Side-chain swaps in a minibinder against a polyketide cyclase family protein

The target was a polyketide cyclase/dehydrase/lipid transport protein from Microbacteriaceae, or possibly one domain of it.

Target sequence: MTATVETIGQLLRAENHVIIDRDADAVFDFVADGMNNALWRPAVRSIALERGGDGQVGAIYRQILIGPGRRDIAGDYEITEATRPQELRFRVLAGPVRPRGRYSITARPGGTCVLSFALEVEPRGMARLLRPLVSRTMRDEVGQLWRLKAVVEGDPT

Starting binder sequence: SRKERKIRALLRLIAIVRRMIEEQEEKMDEIEERAHHHHHHHHHHHHHHHHHHHDDDDEAAYEESAKSQAKYYFLAKIFMRLIELLEELMA

Predicted complex (target, then binder):
């Protein structure tokens, strides 16, 4: 499982994918419920639904992350698109670097699917100084998809 | 001005630490690449009922990765603090 990072002009992008032995609907429902983030992303210190409905467009999650240097940072985000079971998009609302994210799910025969997770951001102003930390953090985050696979398939870690 | 000299000095230090972080990221990438090419069975031990030689190689790779990550986190902590100081100075 290989996470990749790409620079296009000022844009930073990281992407990864994994094959999951579960229906696309189940995988979509798992990622759309932001409360599940704490189950597979080690960087999530806490998360709670602050506004809206779980997994619905406009939902806002209050999220605290363990950032570089083990410092708590705000990772609040809003769901901006939810087309079940193929597409979920979100944008980070807080902090000096505010990535947007995308989960894409392609159903496969035999009750399996491919889940893709991508993060991208164009840091601006003084946040451009943070590019090496941001790039690595984004790669690390999308690189955690194997944990998501394990949790969803019932292999607790 | 004195403030301007402090800002320039701080930017220079930030650039040094940024370079150290980038070098450390490259080192971590190299360690990860070696781990992918390090097949825990590339030593074809036909009669080993005890597997500690393979475990020793894996443990050494794990320790190298852990030390490299610890250095990275330390540099990141310093870097974020320097950027905070720059923000305070420019406020």
């Amino acid at each position: 499982m290989t996470a990749t990072v790409e620079t296009i002009g000022q844009l930073l992008r990281a992407e990864n994918h994994v094959i999951i032995d579960r229906d696309a609907d189940a995988v979509f429902d798992f990622v759309a419920d932001g409360m599940n983030n704490a189950l597979w992303r080690p960087a999530v210190r806490s998360i709670a639904l602050e506004r809206g409905g779980d997994g619905q467009v406009g939902a806002i999650y209050r999220q605290i992350l363990i950032g570089p240097g083990r410092r708590d940072i705000a990772g609040d985000y809003e769901i901006t698109e939810a087309t079940r079971p193929q597409e979920l998009r979100f944008r980070v609302l807080a902090g000096p670097v505010r990535p947007r994210g995308r989960y894409s799910i392609t159903a496969r025969p035999g009750g399996t699917c491919v889940l893709s997770f991508a993060l991208e951001v164009e840091p601006r102003g003084m946040a451009r100084l943070l590019r090496p930390l941001v790039s690595r953090t984004m790669r690390d985050e999308v690189g955690q998809l194997w944990r998501l696979k394990a949790v969803v398939e019932g292999d607790p870690t | 001005s004195r403030k301007e000299r402090k800002i320039r000095a701080l930017l220079r230090l930030i650039a040094i630490v940024r370079r150290m972080i980038e070098e450390q990221e490259e080192k971590m990438d190299e360690i990860e690449e070696r781990a992918h090419h390090h097949h825990h069975h590339h030593h074809h031990h036909h009669h080993h009922h005890h597997h500690h030689h393979h475990d020793d190689d894996d443990e050494a790779a794990y320790e190298e990765s852990a030390k490299s990550q610890a250095k990275y986190y330390f540099l990141a902590k310093i870097f974020m603090r320097l950027i905070e100081l720059l923000e305070e100075l420019m406020a």

All structures and effects described here were predicted by computation and judged at the interface, not measured.

The first trial, E84W, replaced a glutamate in the binder's second helix that formed a salt bridge with the target's Arg71. The swap was predicted to be severely damaging, and the starting design remained the parent sequence. The variant could not be placed reliably on the target. Tryptophan has no charge to offer an arginine, so both the lost pairing and the added bulk may have mattered.

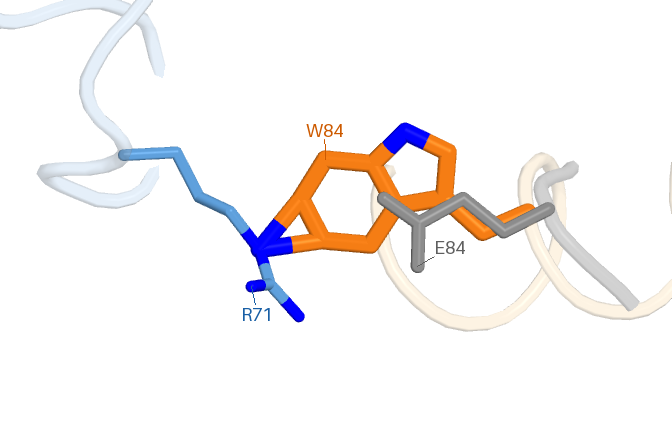
E84W beside the target's Arg71, with the old side chain in gray, the new one in orange and target residues in blue. Throughout, dashed lines are the polar contacts of just the one model drawn; the text follows the consensus of the predictions, so the two can differ.

K77N/E87I changed two more positions in that helix. Lys77 had grazed the target's loop residue Gly69, and Glu87 had rested against its Met126. Computed binding went down sharply. No dependable arrangement of the complex emerged, and the loss could not be assigned to either swap.

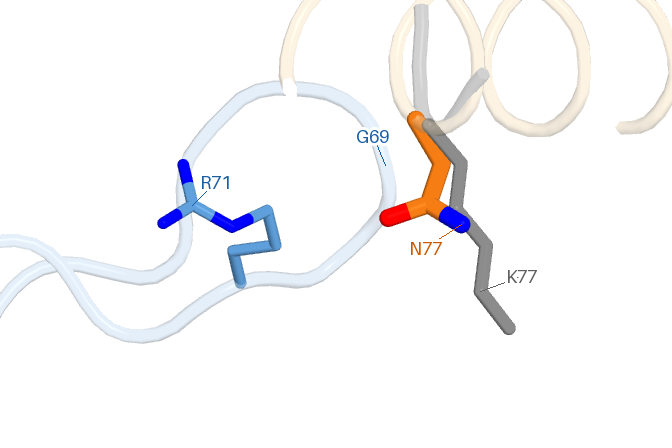
K77N with the target's Gly69 and Arg71.

A76Q/E87K enlarged an alanine that lay against the target's Pro68 and Leu133, and reversed the charge beside its Met126. The pair was expected to reduce affinity greatly. The binding mode became uncertain. Glutamine may have been too large for the alanine's space, or lysine unwelcome on an arginine-rich surface.

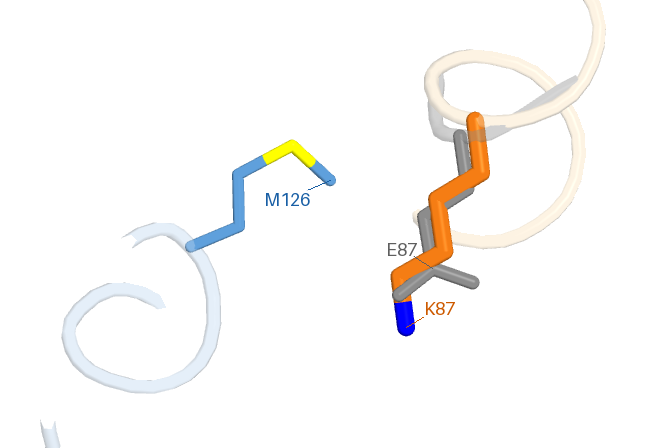
E87K overlaid on the parent pose, near the target's Met126.

E25W/I83F put an aromatic ring on each helix. Glu25, in the first, had touched the target's Pro132, while Ile83, in the second, had met its Leu129 and Leu130. The combination was predicted to be highly damaging. No convincing complex formed, possibly because one or both rings crowded the helical part of the target.

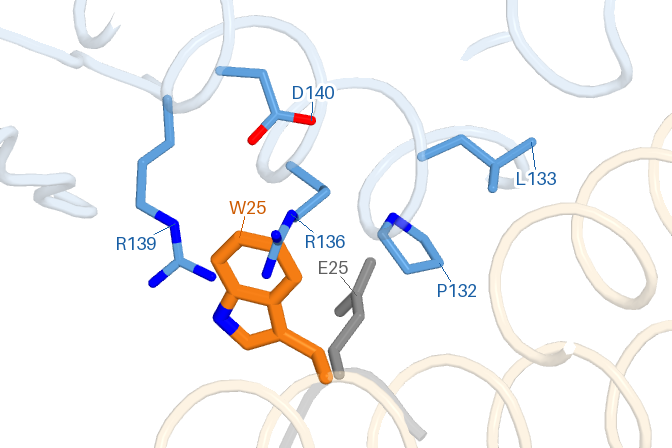
E25W overlaid on the parent pose, facing the target's Pro132, Leu133, Arg136, Arg139 and Asp140.

The next trial, E32D/E87K, shortened a first-helix glutamate paired with the target's Arg136 and again put lysine in place of the glutamate touching its Met126. Computed binding fell steeply, and the binder's position was unresolved. Aspartate keeps the charge but has less reach. E87K was now common to two large losses, although it had not been tested alone.

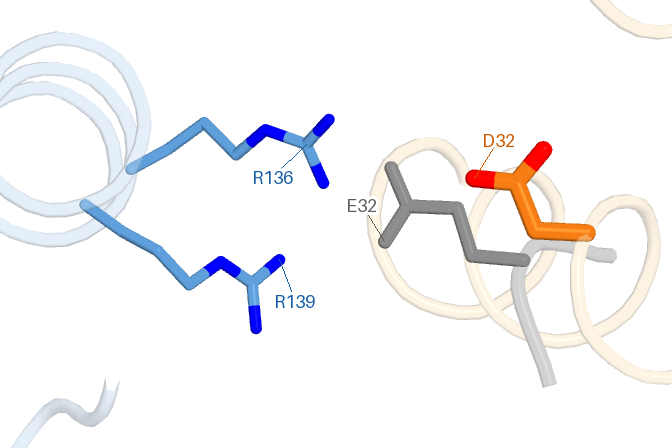
E32D overlaid on the parent pose, with the target's Arg136 and Arg139.

H53P altered a histidine-rich stretch of the second helix, where His53 had no lasting contact with the target. It was predicted to be tolerated, with no real gain, and was not kept. Pro53 also stayed clear of the target, while the binder's Ile21 added a contact with the target's Pro132. Proline usually disturbs a helix, but this one was probably too remote to affect the interface.

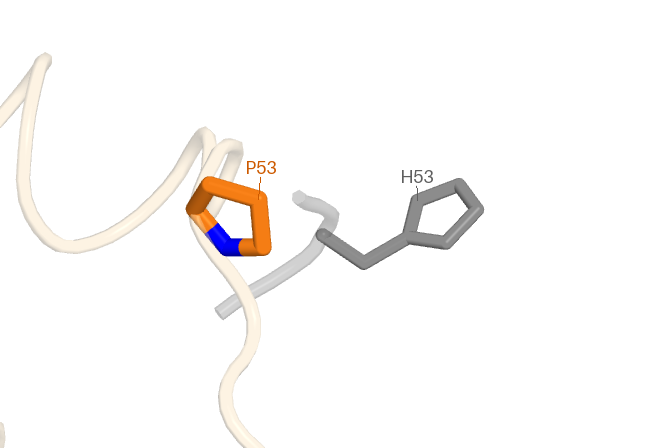
H53P with the old binder overlaid on the new pose and no target residue near enough to draw.

F79M exchanged a second-helix ring that lay on the target's Leu129 and Leu133 for a flexible chain. Computed binding was essentially unchanged, so the parent sequence stood. Met79 kept only Leu133, and the binder's Met80 let go of the target's Pro68 and Leu133. Meanwhile Ile21 and Glu22 of the binder reached the target's Pro132, which may have offset those losses.

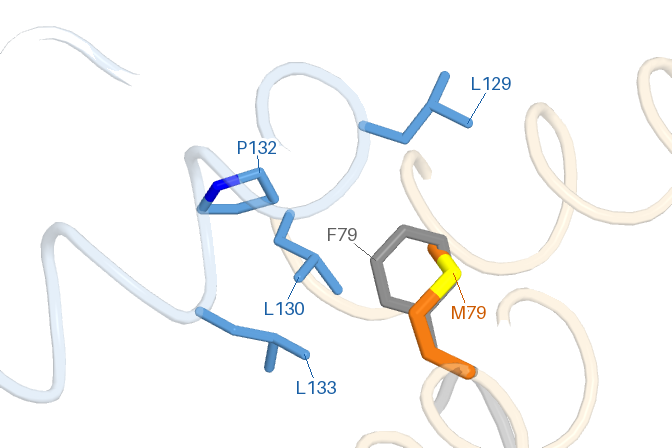
F79M among the target's Leu129, Leu130, Pro132 and Leu133.

K77L/L86M replaced the lysine that skimmed the target's Gly69 and a second-helix leucine that touched its Met126. These swaps were expected to reduce affinity heavily. The variant had no trustworthy placement, so contacts could not explain why two seemingly mild changes cost so much.

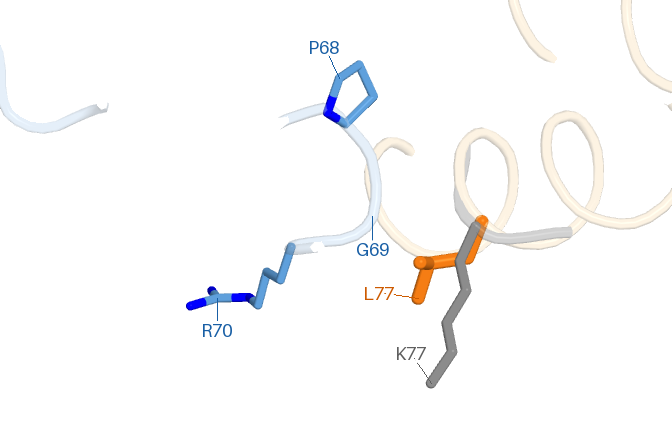
K77L overlaid on the parent pose, beside the target's Pro68, Gly69 and Arg70.

Y72W/A76R enlarged two residues a turn apart in the second helix. Tyr72 had leaned on the target's Arg136, and Ala76 on its Pro68 and Leu133. Computed binding dropped a long way, leaving no well-defined complex. As with glutamine earlier, a long polar chain at position 76 may not have fitted, though the tryptophan could also have contributed.

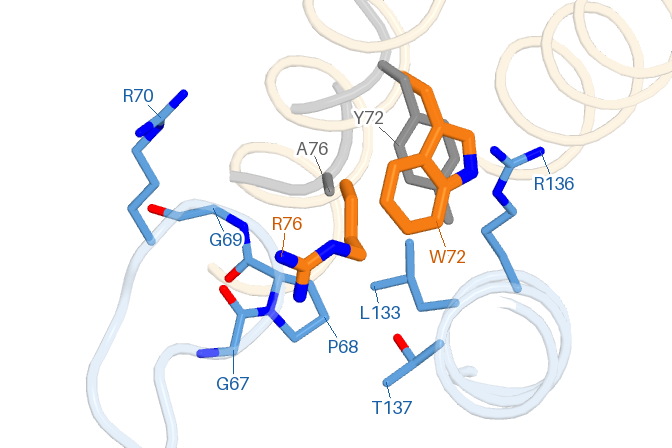
Y72W/A76R overlaid on the parent pose, with target residues including Pro68, Arg70, Leu133 and Arg136.

E25H changed only the glutamate that met the target's Pro132. The swap was predicted to be very damaging. The binder again lacked a reliable position. Together with the tryptophan variant, this suggested that a rigid ring was a poor fit here, although the loss of negative charge near the target's arginines was another possible cause.

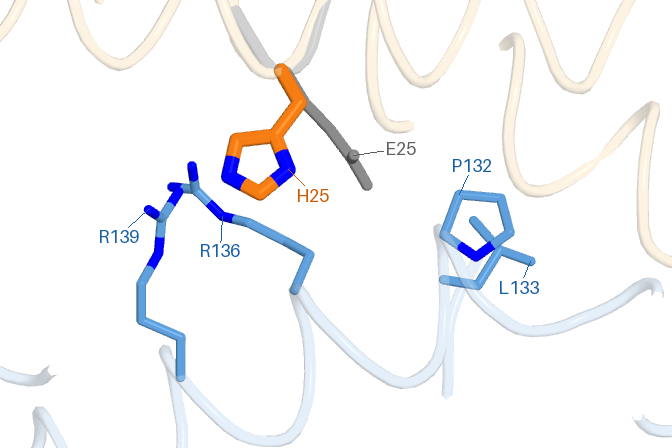
E25H overlaid on the parent pose, with the target's Pro132, Leu133, Arg136 and Arg139.

E87A trimmed the glutamate resting on the target's Met126. Computed binding went down, clearly but less drastically. Ala87 only brushed Met126, and the binder's Met80 gained the target's Leu130. On the first helix, Ile21 lost the target's Leu133, while Met28 and Glu32 lost its Arg136. Glutamate may have helped to seat the whole binder, a role that would also fit the poor results with isoleucine and lysine.

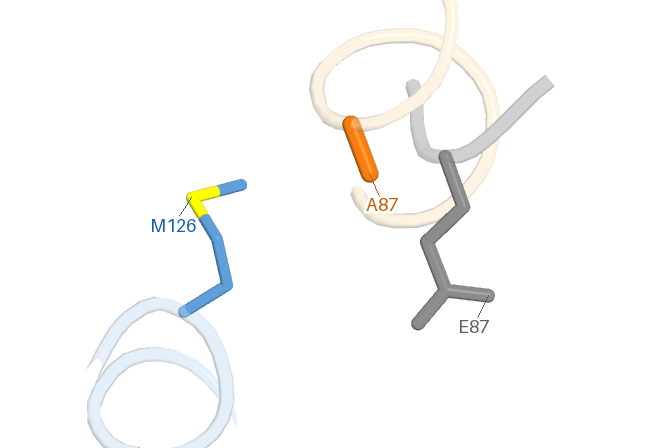
E87A next to the target's Met126.

M90F substituted a ring for the methionine near the binder's C-terminus, another partner of the target's Met126. It was expected to reduce affinity appreciably. Phe90 still touched Met126, but the binder's Met80 lost the target's Pro68. The stiffer side chain may have shifted the helix, though the contacts gave only a partial explanation.

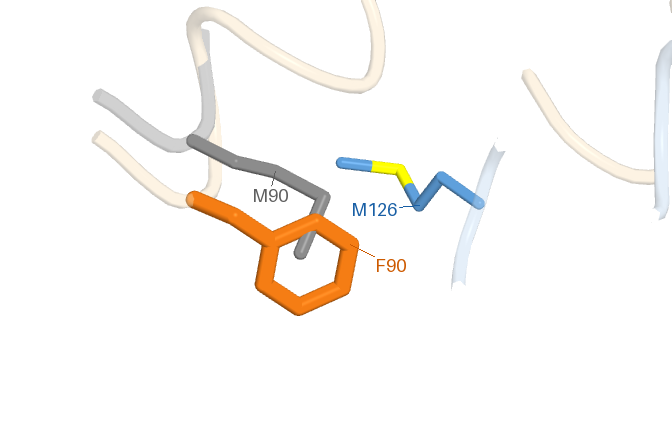
M90F against the target's Met126.

R18I replaced a first-helix arginine that lay against the target's Pro132. The predicted damage was large, and no credible binding arrangement was found. Arginine can pack through its long aliphatic stem while leaving its charge in water, which a short, branched isoleucine perhaps could not imitate.

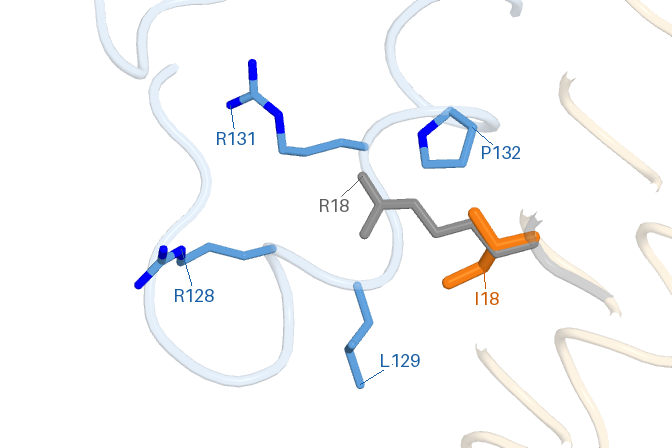
R18I overlaid on the parent pose, near the target's Arg128, Leu129, Arg131 and Pro132.

M28R/Y72F changed one residue on each helix, both of which had pressed against the target's Arg136. Computed binding went down substantially. Arg28 still touched Arg136 and paired with the target's Asp140, but brought positive charge close to both Arg136 and Arg139. Phe72 met the target's Leu133 and Arg136. The binder's Asp29 and Glu32 lost their bridges to Arg136, while Glu25 gained one and Glu32 switched to Arg139. Repulsion was a plausible cause, although the missing tyrosine hydroxyl was not tested separately.

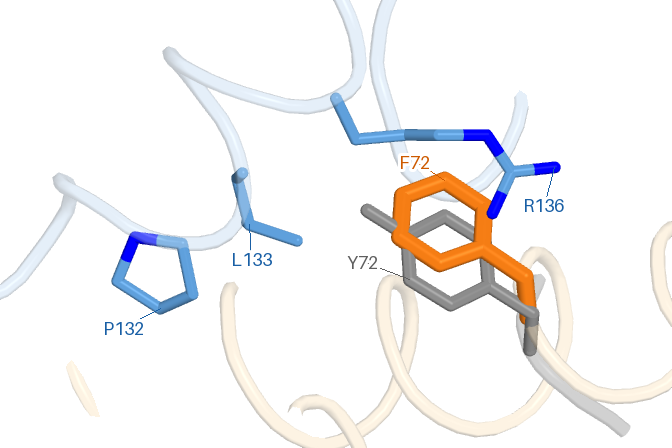
Y72F with the target's Pro132, Leu133 and Arg136.

K77P put proline in place of the lysine that lightly touched the target's Gly69. This was predicted to be strongly damaging. Pro77 lay against the target's Pro68 and Gly69, but the neighboring binder residue Ala76 lost the target's Leu133. Proline lacks the backbone NH that a helix needs, and here, unlike at position 53, any distortion would have fallen within the binding face.

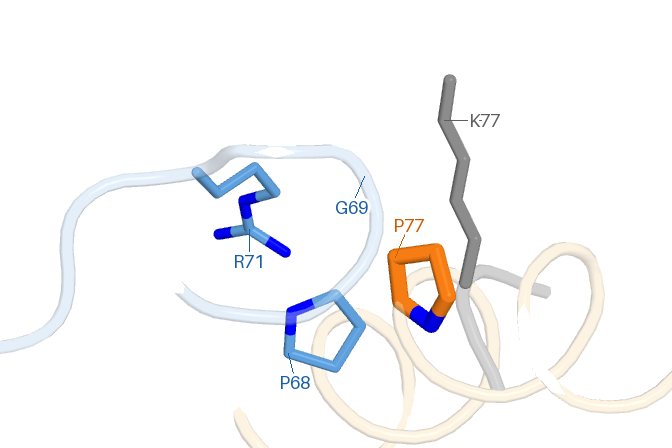
K77P beside the target's Pro68, Gly69 and Arg71.

E32Q removed the charge from a glutamate bridged to the target's Arg136. The swap was predicted to be tolerated but brought no benefit, and the parent sequence was retained. Gln32 made no persistent target contact. This bridge thus appeared dispensable, perhaps because the binder's Asp29 also served Arg136, and the result cast more suspicion on the lysine in E32D/E87K.

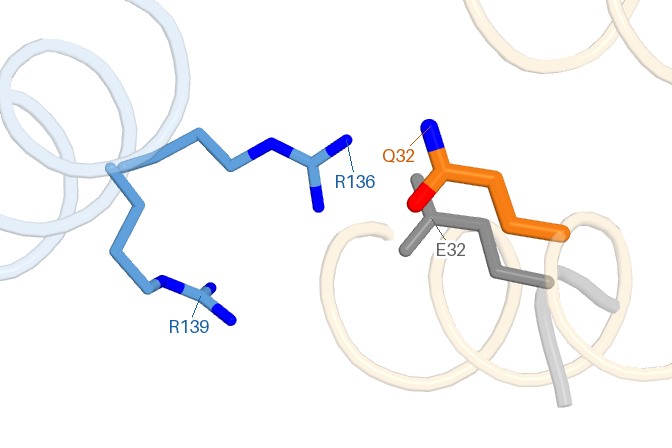
E32Q with the target's Arg136 and Arg139.

M80I changed a second-helix methionine that spanned the target's Pro68, Arg71 and Leu133. It was predicted to be advantageous, and the variant became the parent sequence. Ile80 kept all three partners, and the binder's Phe79 gained the target's Pro132. A compact, less flexible hydrophobic side chain may have settled more snugly between the target's strand and helix.

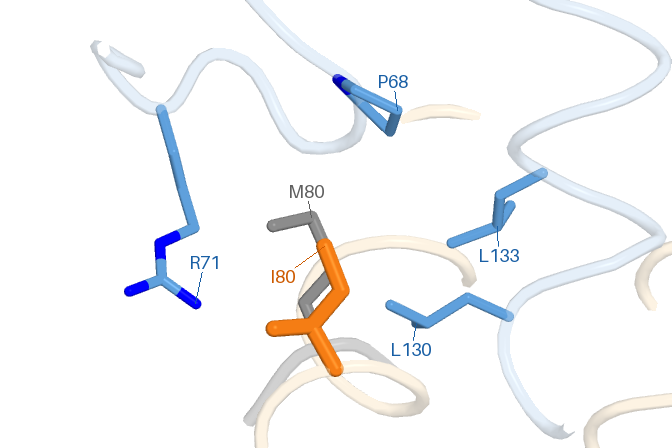
M80I among the target's Pro68, Arg71, Leu130 and Leu133.

E25S/Y73N introduced two small polar residues. In the new parent sequence, Glu25 rested on the target's Arg136 and Tyr73 on its Arg70. The pair was expected to enhance affinity and was carried forward. Ser25 made side-chain and backbone hydrogen bonds with Arg136. Asn73 lay against the target's Gly69 and hydrogen-bonded to its backbone, while the binder's Tyr72 lost a contact with the target's Leu133. Short polar groups probably suited these close approaches, but neither swap could be credited alone.

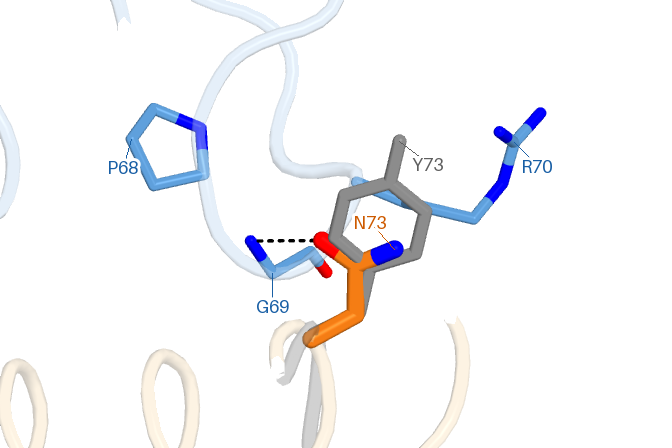
Y73N beside the target's Pro68, Gly69 and Arg70.

The best design carried E25S/Y73N/M80I. Its interface was predicted with confidence, and its computed binding was far better than that of the starting design.

Final binder sequence: SRKERKIRALLRLIAIVRRMIEEQSEKMDEIEERAHHHHHHHHHHHHHHHHHHHDDDDEAAYEESAKSQAKYNFLAKIFIRLIELLEELMA

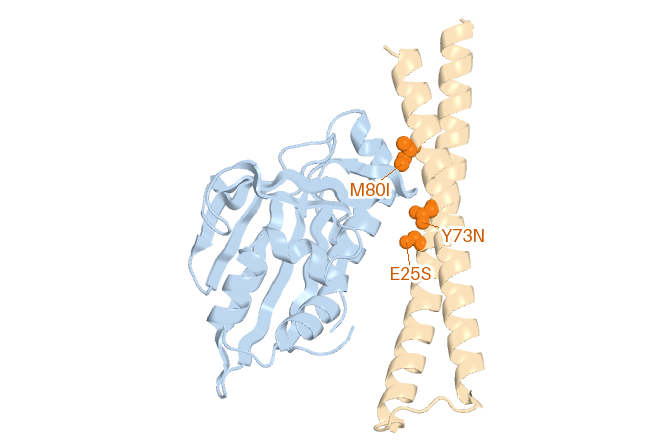
The whole final complex, with the target in pale blue, the binder in pale orange and side chains that differ from the start as orange spheres.

The predictions favored a binder that covered the target's Leu129, Leu130, Pro132 and Leu133 with hydrophobic side chains: Ile21, a small Ala76, Phe79 or methionine, Ile80 and Ile83. They also favored keeping Arg18 against the target's Pro132, and Leu86, Glu87 and Met90 around its Met126. The target's arginines were best met by acids, with Glu84 facing Arg71 and Asp29 facing Arg136 and Arg139, while position 32 could be neutral. The binder's Met28 and Tyr72 provided packing against Arg136. Small hydrogen-bonding residues at 25 and 73, tested together, suited the target's Arg136 and Gly69 backbone.

The predictions disfavored rings at binder positions 25, 84 and 90, alanine at 87, isoleucine at 18 and proline at 77, where no tested variant matched the lysine. Evidence from paired swaps also argued, less firmly, against long side chains at 76 and new positive charge at 28 or 87.